Client: Which surface of the bacterial ribosomal silencing factor RsfS does this minibinder cover?

Target: MKSIYLARRLARMAWAKKAEDIVLLDVRGLSDVSDFLVICTGSVGLHVRAITDFVVDQARELGERVYITEKDSDEWMIADFVTVAFHCFQPAKREYYDLERLWRDGIRMPVDEETGTAMSLKDAQDQAEARRKTADAPGKKRSAQG

Starting binder: QRERAEQLLEEAEKEIKKALKSGGSGPEKIIELFEELAGFPIKEKYIRFLKNLVISLVAQNGSSPDAKEIKKALKELVKAQKKRKKR

This is the structural model for those sequences.
Amino acid sequence: MKSIYLARRLARMAWAKKAEDIVLLDVRGLSDVSDFLVICTGSVGLHVRAITDFVVDQARELGERVYITEKDSDEWMIADFVTVAFHCFQPAKREYYDLERLWRDGIRMPVDEETGTAMSLKDAQDQAEARRKTADAPGKKRSAQG
Amino acid sequence: QRERAEQLLEEAEKEIKKALKSGGSGPEKIIELFEELAGFPIKEKYIRFLKNLVISLVAQNGSSPDAKEIKKALKELVKAQKKRKKR
Repeated sequence: MKSIYLARRLARMAWAKKAEDIVLLDVRGLSDVSDFLVICTGSVGLHVRAITDFVVDQARELGERVYITEKDSDEWMIADFVTVAFHCFQPAKREYYDLERLWRDGIRMPVDEETGTAMSLKDAQDQAEARRKTADAPGKKRSAQG
Repeated sequence: QRERAEQLLEEAEKEIKKALKSGGSGPEKIIELFEELAGFPIKEKYIRFLKNLVISLVAQNGSSPDAKEIKKALKELVKAQKKRKKR
């Protein structure tokens, strides 16, 4: 399965288990471990485990390879689907490690809470490109708003 | 022994997570742990787990020299595992 399709499906699975603040990060060209990250939040440790176990089980039913360690830590669980790395945190640990800031050079694709659908890669790329063009225009301001 | 390798993996996880928060400070302990782990057969799932943590450390803005040394040590650990399986 193409890595972007797998990432979107994993995000939908997490959404179905009521994971919060689900985000995809396109890290191709930045990471030599995976193409995408899926990052989400479970409200408590049991919820983090329930989300992660469901995502792992559903992905296995699709025939996807998964690596997960059997750790009792329910503050931050990682499931590795080879081309996609899935991360589920409790809220305090998500804020503490702040992976999104560490991967800020990647392309951020938020997931809609109502539909479980990630922003399209095209739209996310266009937003990232627009931000770079604005940041790269030092002192020279365009009146293109109007 | 398997129990020793599991203790080393747990310690490595703790040290890498500390480095994630501190920007990669003090690579020596992590490098020592990876060098010791290289003496054991390590299941792929644990190698990939370490890769996922270490690559996040390298992803930090400007990547610290310490983070790069840790990544290099992990690559040597991976290389040692491949030698065990090579024909």

Consultant: It covers a strand face bearing W76, I78 and D80, the neighboring loops around V33 and Y67, and helical residues from Y96 to W103. The binder engages mainly through helices 1 and 3. All structures and outcomes here come from computation, and none is confirmed by experiment.

Client: The first candidate is L20I+K51Q. Binder L20 rests against target W76 and Y97, and K51 against target V33.

Consultant: Predicted affinity falls sharply, and the model cannot place the binder reliably. Branched isoleucine may fit the aromatic pair poorly, though K51Q could also be responsible.

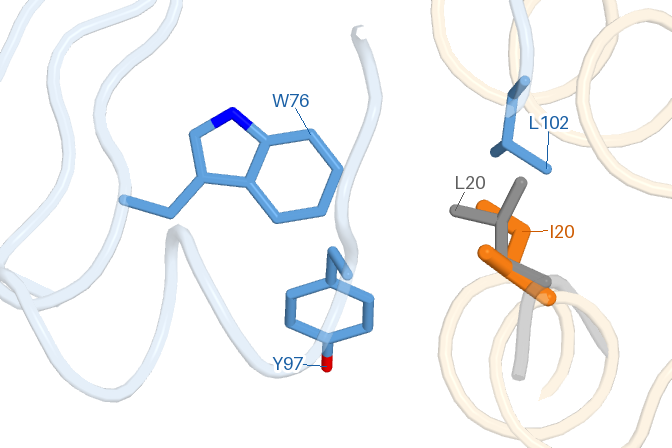
L20I near W76, Y97 and L102, with the old side chain gray, the new one orange and target residues blue. Each close-up shows one of several predicted models, with close polar atoms joined by dashes; some don't hold up in repeat predictions, and the text doesn't count them.

Client: What about E13K+E44K? Binder E13 forms a salt bridge with target K71, and E44 lies against target Y67.

Consultant: This is expected to be a much weaker binder, with no dependable pose. Reversing the charge at 13 plausibly turns attraction into repulsion.

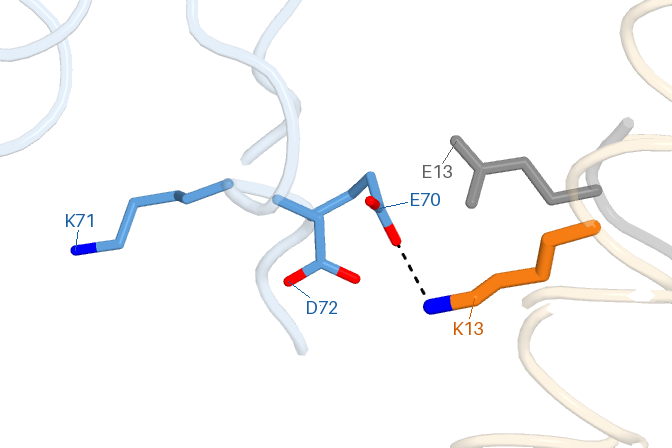
E13K beside target E70, K71 and D72.

Client: E13N+K21E changes that same glutamate, plus binder K21, which touches target Y96 and hydrogen-bonds to its backbone.

Consultant: The pair is expected to reduce affinity greatly, leaving the placement uncertain. Asparagine lacks the charge for a salt bridge, and glutamate cannot donate lysine's hydrogen bond.

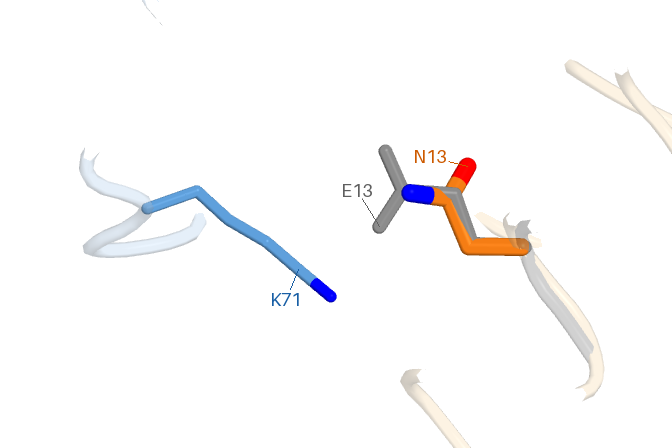
E13N near target K71.

Client: And E13W+E44V, at the positions touching target K71 and Y67?

Consultant: Predicted affinity drops steeply, without a trustworthy structure. All three replacements of E13 remove its negative charge, suggesting that the salt bridge matters, but each has a companion substitution.

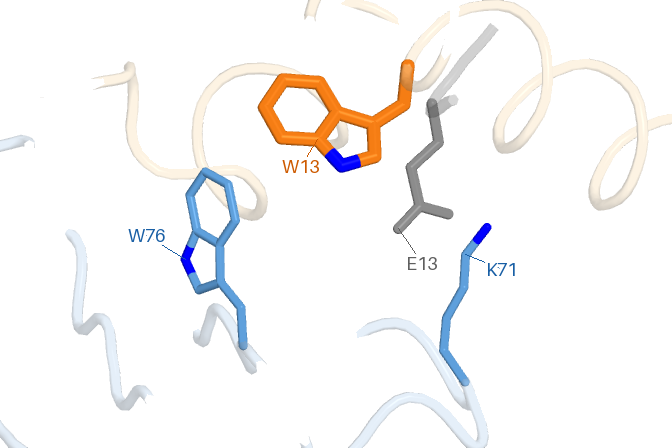
E13W with target K71 and W76.

Client: L20A+F49R alters the leucine on target W76 and Y97, and the phenylalanine on target T69 and I78.

Consultant: Expect a far weaker binder, with no settled pose. Alanine offers less nonpolar surface, and arginine probably brings an unwelcome charge near I78.

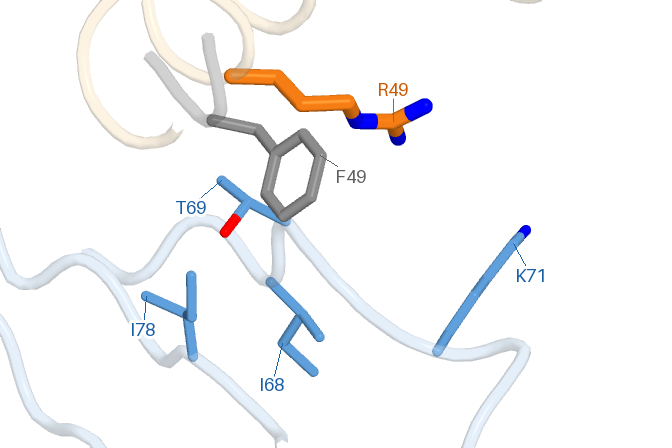
F49R among target I68, T69, K71 and I78.

Client: F49A+N61D changes that phenylalanine and binder N61, a loop residue without consistent target contact.

Consultant: Again predicted affinity falls a long way, and the binding geometry is unresolved. Losing the ring over T69 and I78 is the likelier cause, although N61D could act indirectly.

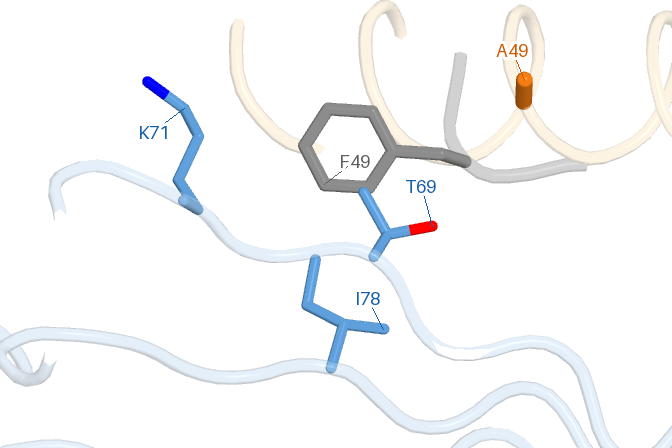
F49A facing target T69, K71 and I78.

Client: How about N52I+I55D? Binder N52 touches target I78 and hydrogen-bonds to D80, while I55 contacts target S31, V33 and W103.

Consultant: This candidate is expected to enhance affinity and becomes the parent sequence. I52 nestles against I78, D80 and A85. D55 hydrogen-bonds to S31 while still touching V33 and W103. Nonpolar bulk seems to suit the strand face and a short polar group the loop, but neither substitution can be credited alone.

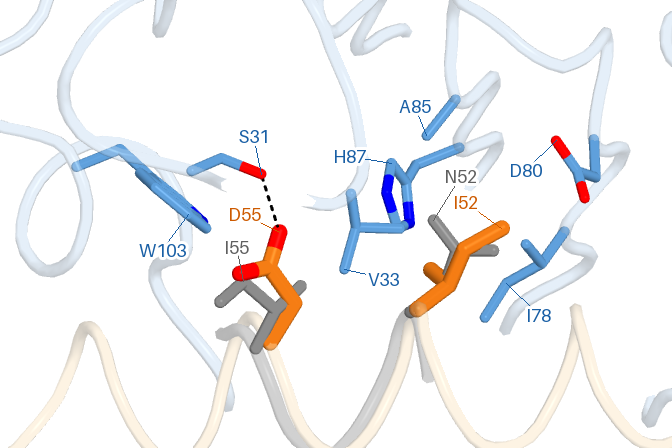
N52I+I55D with target S31, V33, I78, D80, A85 and W103.

Client: Next is R48A+K71S. Binder R48 lies against target Y67, pairs with D80 and hydrogen-bonds to the V82 backbone. The binder's own K71 pairs with target D32.

Consultant: Predicted affinity is far below the parent's, and no reliable pose emerges. Neither replacement can form a salt bridge, which probably costs two anchors at once.

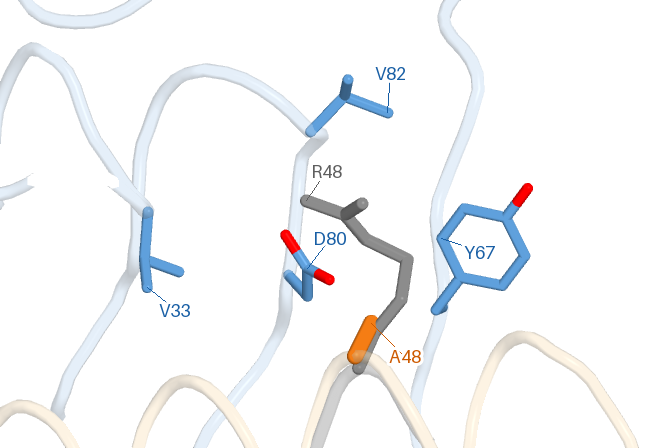
R48A near target Y67, D80 and V82.

Client: I52Q+D55E revisits the isoleucine on target I78 and A85, and the aspartate bonded to target S31.

Consultant: It is expected to reduce affinity severely, with the binder's position in doubt. Glutamine makes a greasy contact polar, and glutamate may be too long for the bond to S31.

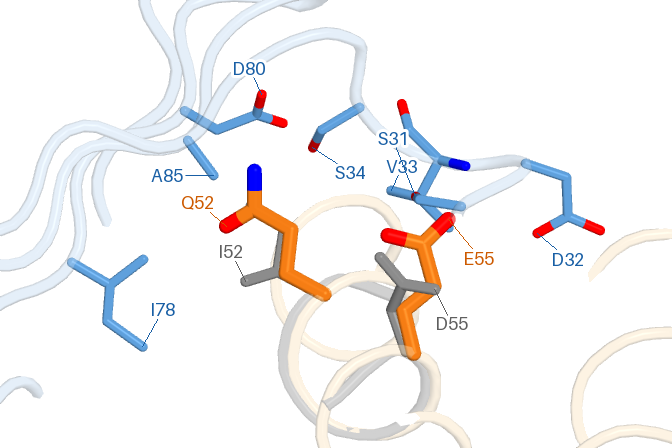
I52Q+D55E with target S31, V33, I78, D80 and A85.

Client: I52L+S56I changes that isoleucine and binder S56, which only grazes target L99, L102 and W103.

Consultant: This is expected to be a weaker binder. L52 touches V33 and D80 but leaves I78 and A85, while I56 reaches W76 and L99. Binder D55 gains a hydrogen bond to the target D32 backbone, and K51 loses V33. The new contacts apparently fail to compensate for those lost.

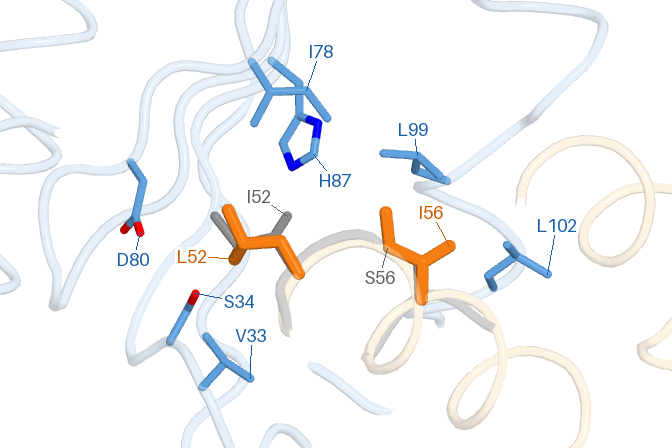
I52L+S56I with target V33, I78, D80, L99 and L102.

Client: K21Q+I52L puts the same leucine at the I78 contact and replaces the lysine on target Y96.

Consultant: Predicted affinity plunges, and the pose is unreliable. Both leucine candidates fare poorly, hinting that isoleucine's shape matters, though shortening K21 may contribute.

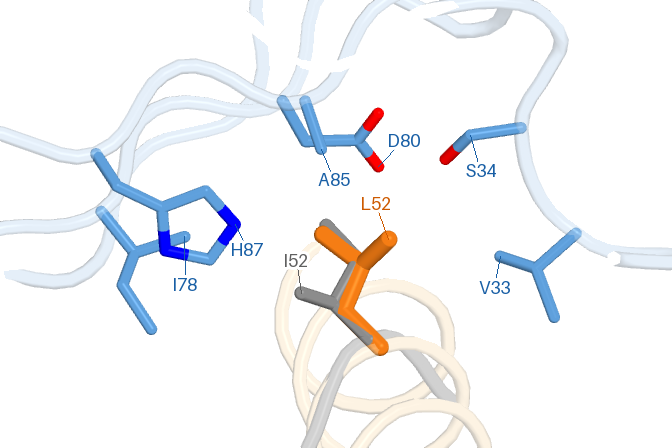
I52L beside target V33, I78, D80 and A85.

Client: And K21R+K45Y? Binder K21 meets target Y96, while K45 lies on target Y67 and pairs with E70.

Consultant: The substitutions are expected to reduce affinity markedly, with no credible placement. Tyrosine gives up the salt bridge, and arginine, although still positive, may fit Y96 differently.

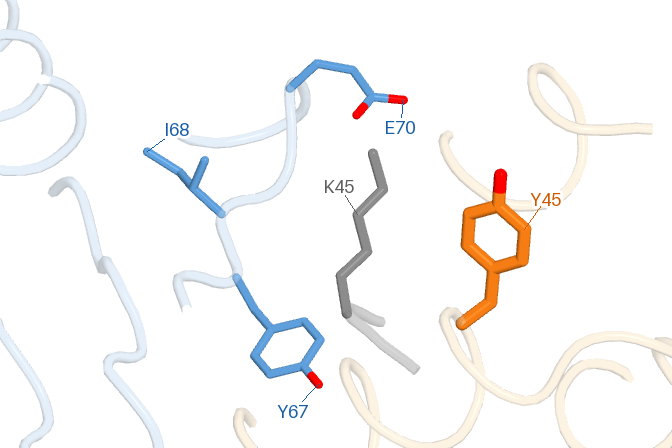
K45Y near target Y67, I68 and E70.

Client: K17A+S56F replaces a lysine resting on target W76 and the serine at the edge of target L99, L102 and W103.

Consultant: A much weaker binder is expected, and its pose stays uncertain. Alanine probably leaves W76 less covered, while phenylalanine may crowd the target helix.

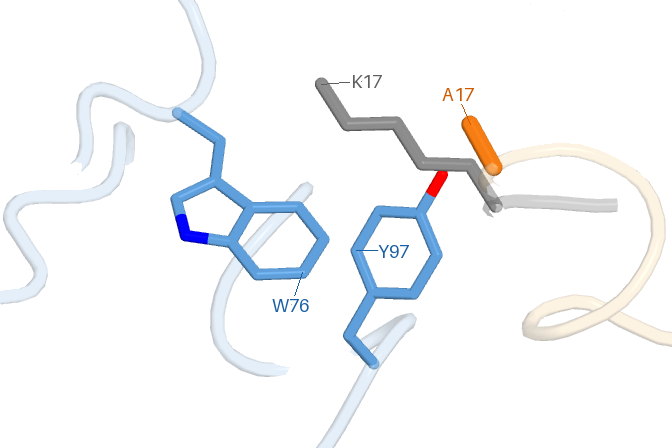
K17A with target W76 and Y97.

Client: What of E6G+E10K? Binder E6 just brushes target K71, and E10 forms a salt bridge with it.

Consultant: Predicted affinity rises, so this is the new parent sequence. K10 pairs with target D72, G6 makes no lasting contact, and binder Y46 loses a hydrogen bond to target E70. With E13 still serving target K71, the helix may benefit from matching both charges on that loop. The share due to G6 is unknown.

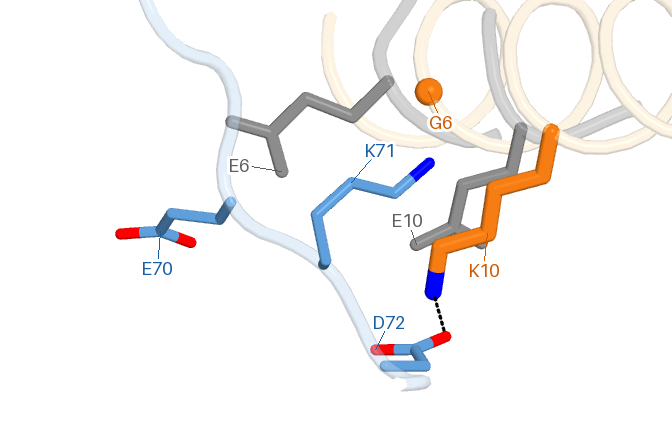
E6G+E10K beside target E70, K71 and D72.

Client: Consider K17R+L53Q. Binder K17 lies on target W76 and Y97, near the like charge of target K71. L53 also sits on W76.

Consultant: Predicted affinity falls heavily. R17 keeps only Y97, Q53 merely skims L102, and binder S56 loses a hydrogen bond to target W103. Both positions leave W76, which likely explains much of the loss.

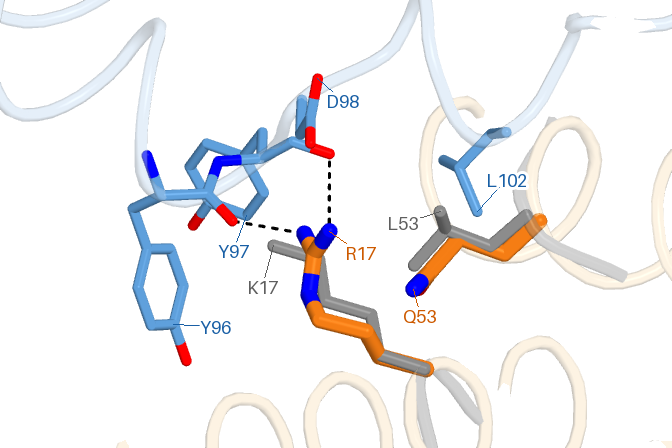
K17R+L53Q with target Y96, Y97, D98 and L102.

Client: R48E+D55E changes the partners of target D80 and S31.

Consultant: That is expected to be a far weaker binder, without a convincing pose. Glutamate at 48 would face another acid, and repulsion is a plausible cause, alongside the longer side chain at 55.

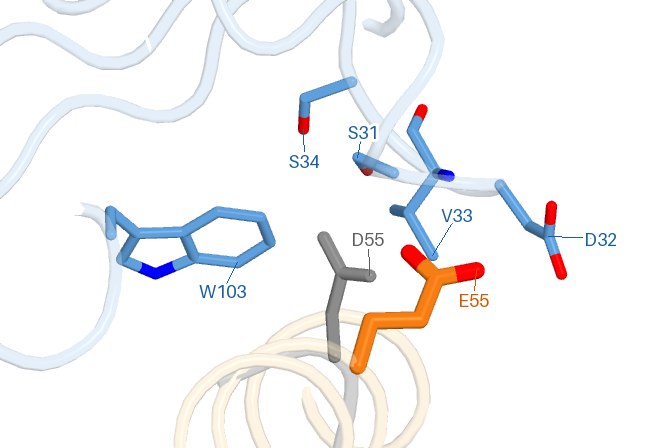
D55E near target S31, D32, V33 and W103.

Client: K17Y+D55Y replaces the lysine on target W76 and Y97, and the aspartate by target S31, V33 and W103.

Consultant: It is expected to reduce affinity drastically, and the complex is poorly defined. Aromatic neighbors do not guarantee room for another ring, so either tyrosine may be too bulky.

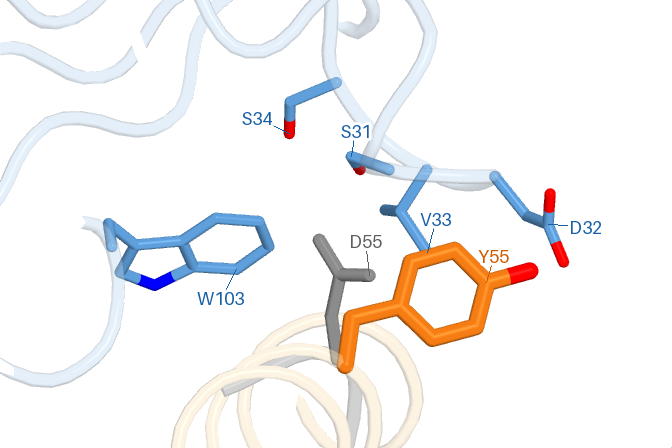
D55Y among target S31, V33, S34 and W103.

Client: F49I+D55Q changes the ring on target T69 and I78, and the aspartate bonded to target S31.

Consultant: Predicted affinity is much lower. I49 retains only T69, and Q55 touches S31, V33 and W103 without the hydrogen bond. Binder R48 gains a bond to the target V33 backbone, but E13 nears the like-charged target E70. Binder E44, Y46 and I52 lose target Y67, T69 and I78 respectively, suggesting that helix 3 sits less snugly.

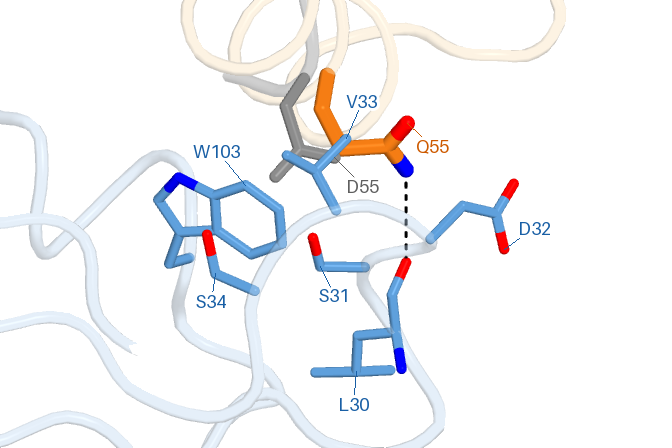
D55Q with target S31, D32, V33 and W103.

Client: Which design comes out best overall?

Consultant: The one carrying E6G+E10K+N52I+I55D, which has a confidently modelled interface and is expected to be a stronger binder than the start.

Final binder: QRERAGQLLKEAEKEIKKALKSGGSGPEKIIELFEELAGFPIKEKYIRFLKILVDSLVAQNGSSPDAKEIKKALKELVKAQKKRKKR

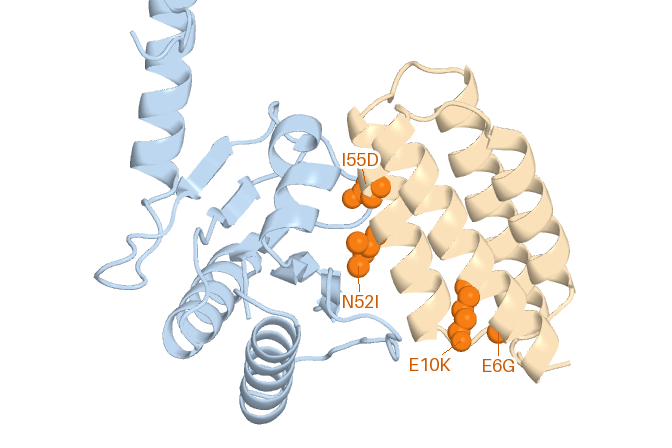
The whole final complex, with the target pale blue, the binder pale orange and the changed side chains as orange spheres.

Client: So what does this target want from a binder?

Consultant: The predictions favor a well-fitted nonpolar center: binder F49 and I52 over target I78, with L20, L53 and the long side chain of K17 over target W76. Around it they favor matched charges, with binder R48 at target D80, E13 at target K71, K10 at target D72 and binder K71 at target D32. They also favor lysine at 21 against target Y96, a short aspartate at 55 for target S31 and a small serine at 56 beside target W103.

They disfavor shrinking the central side chains or making them polar, removing or reversing the charges at 13 and 48, and enlarging 55 or 56. Even conservative swaps such as isoleucine to leucine appear in weaker predicted binders. Because every candidate changes two positions, each single-residue preference remains an inference.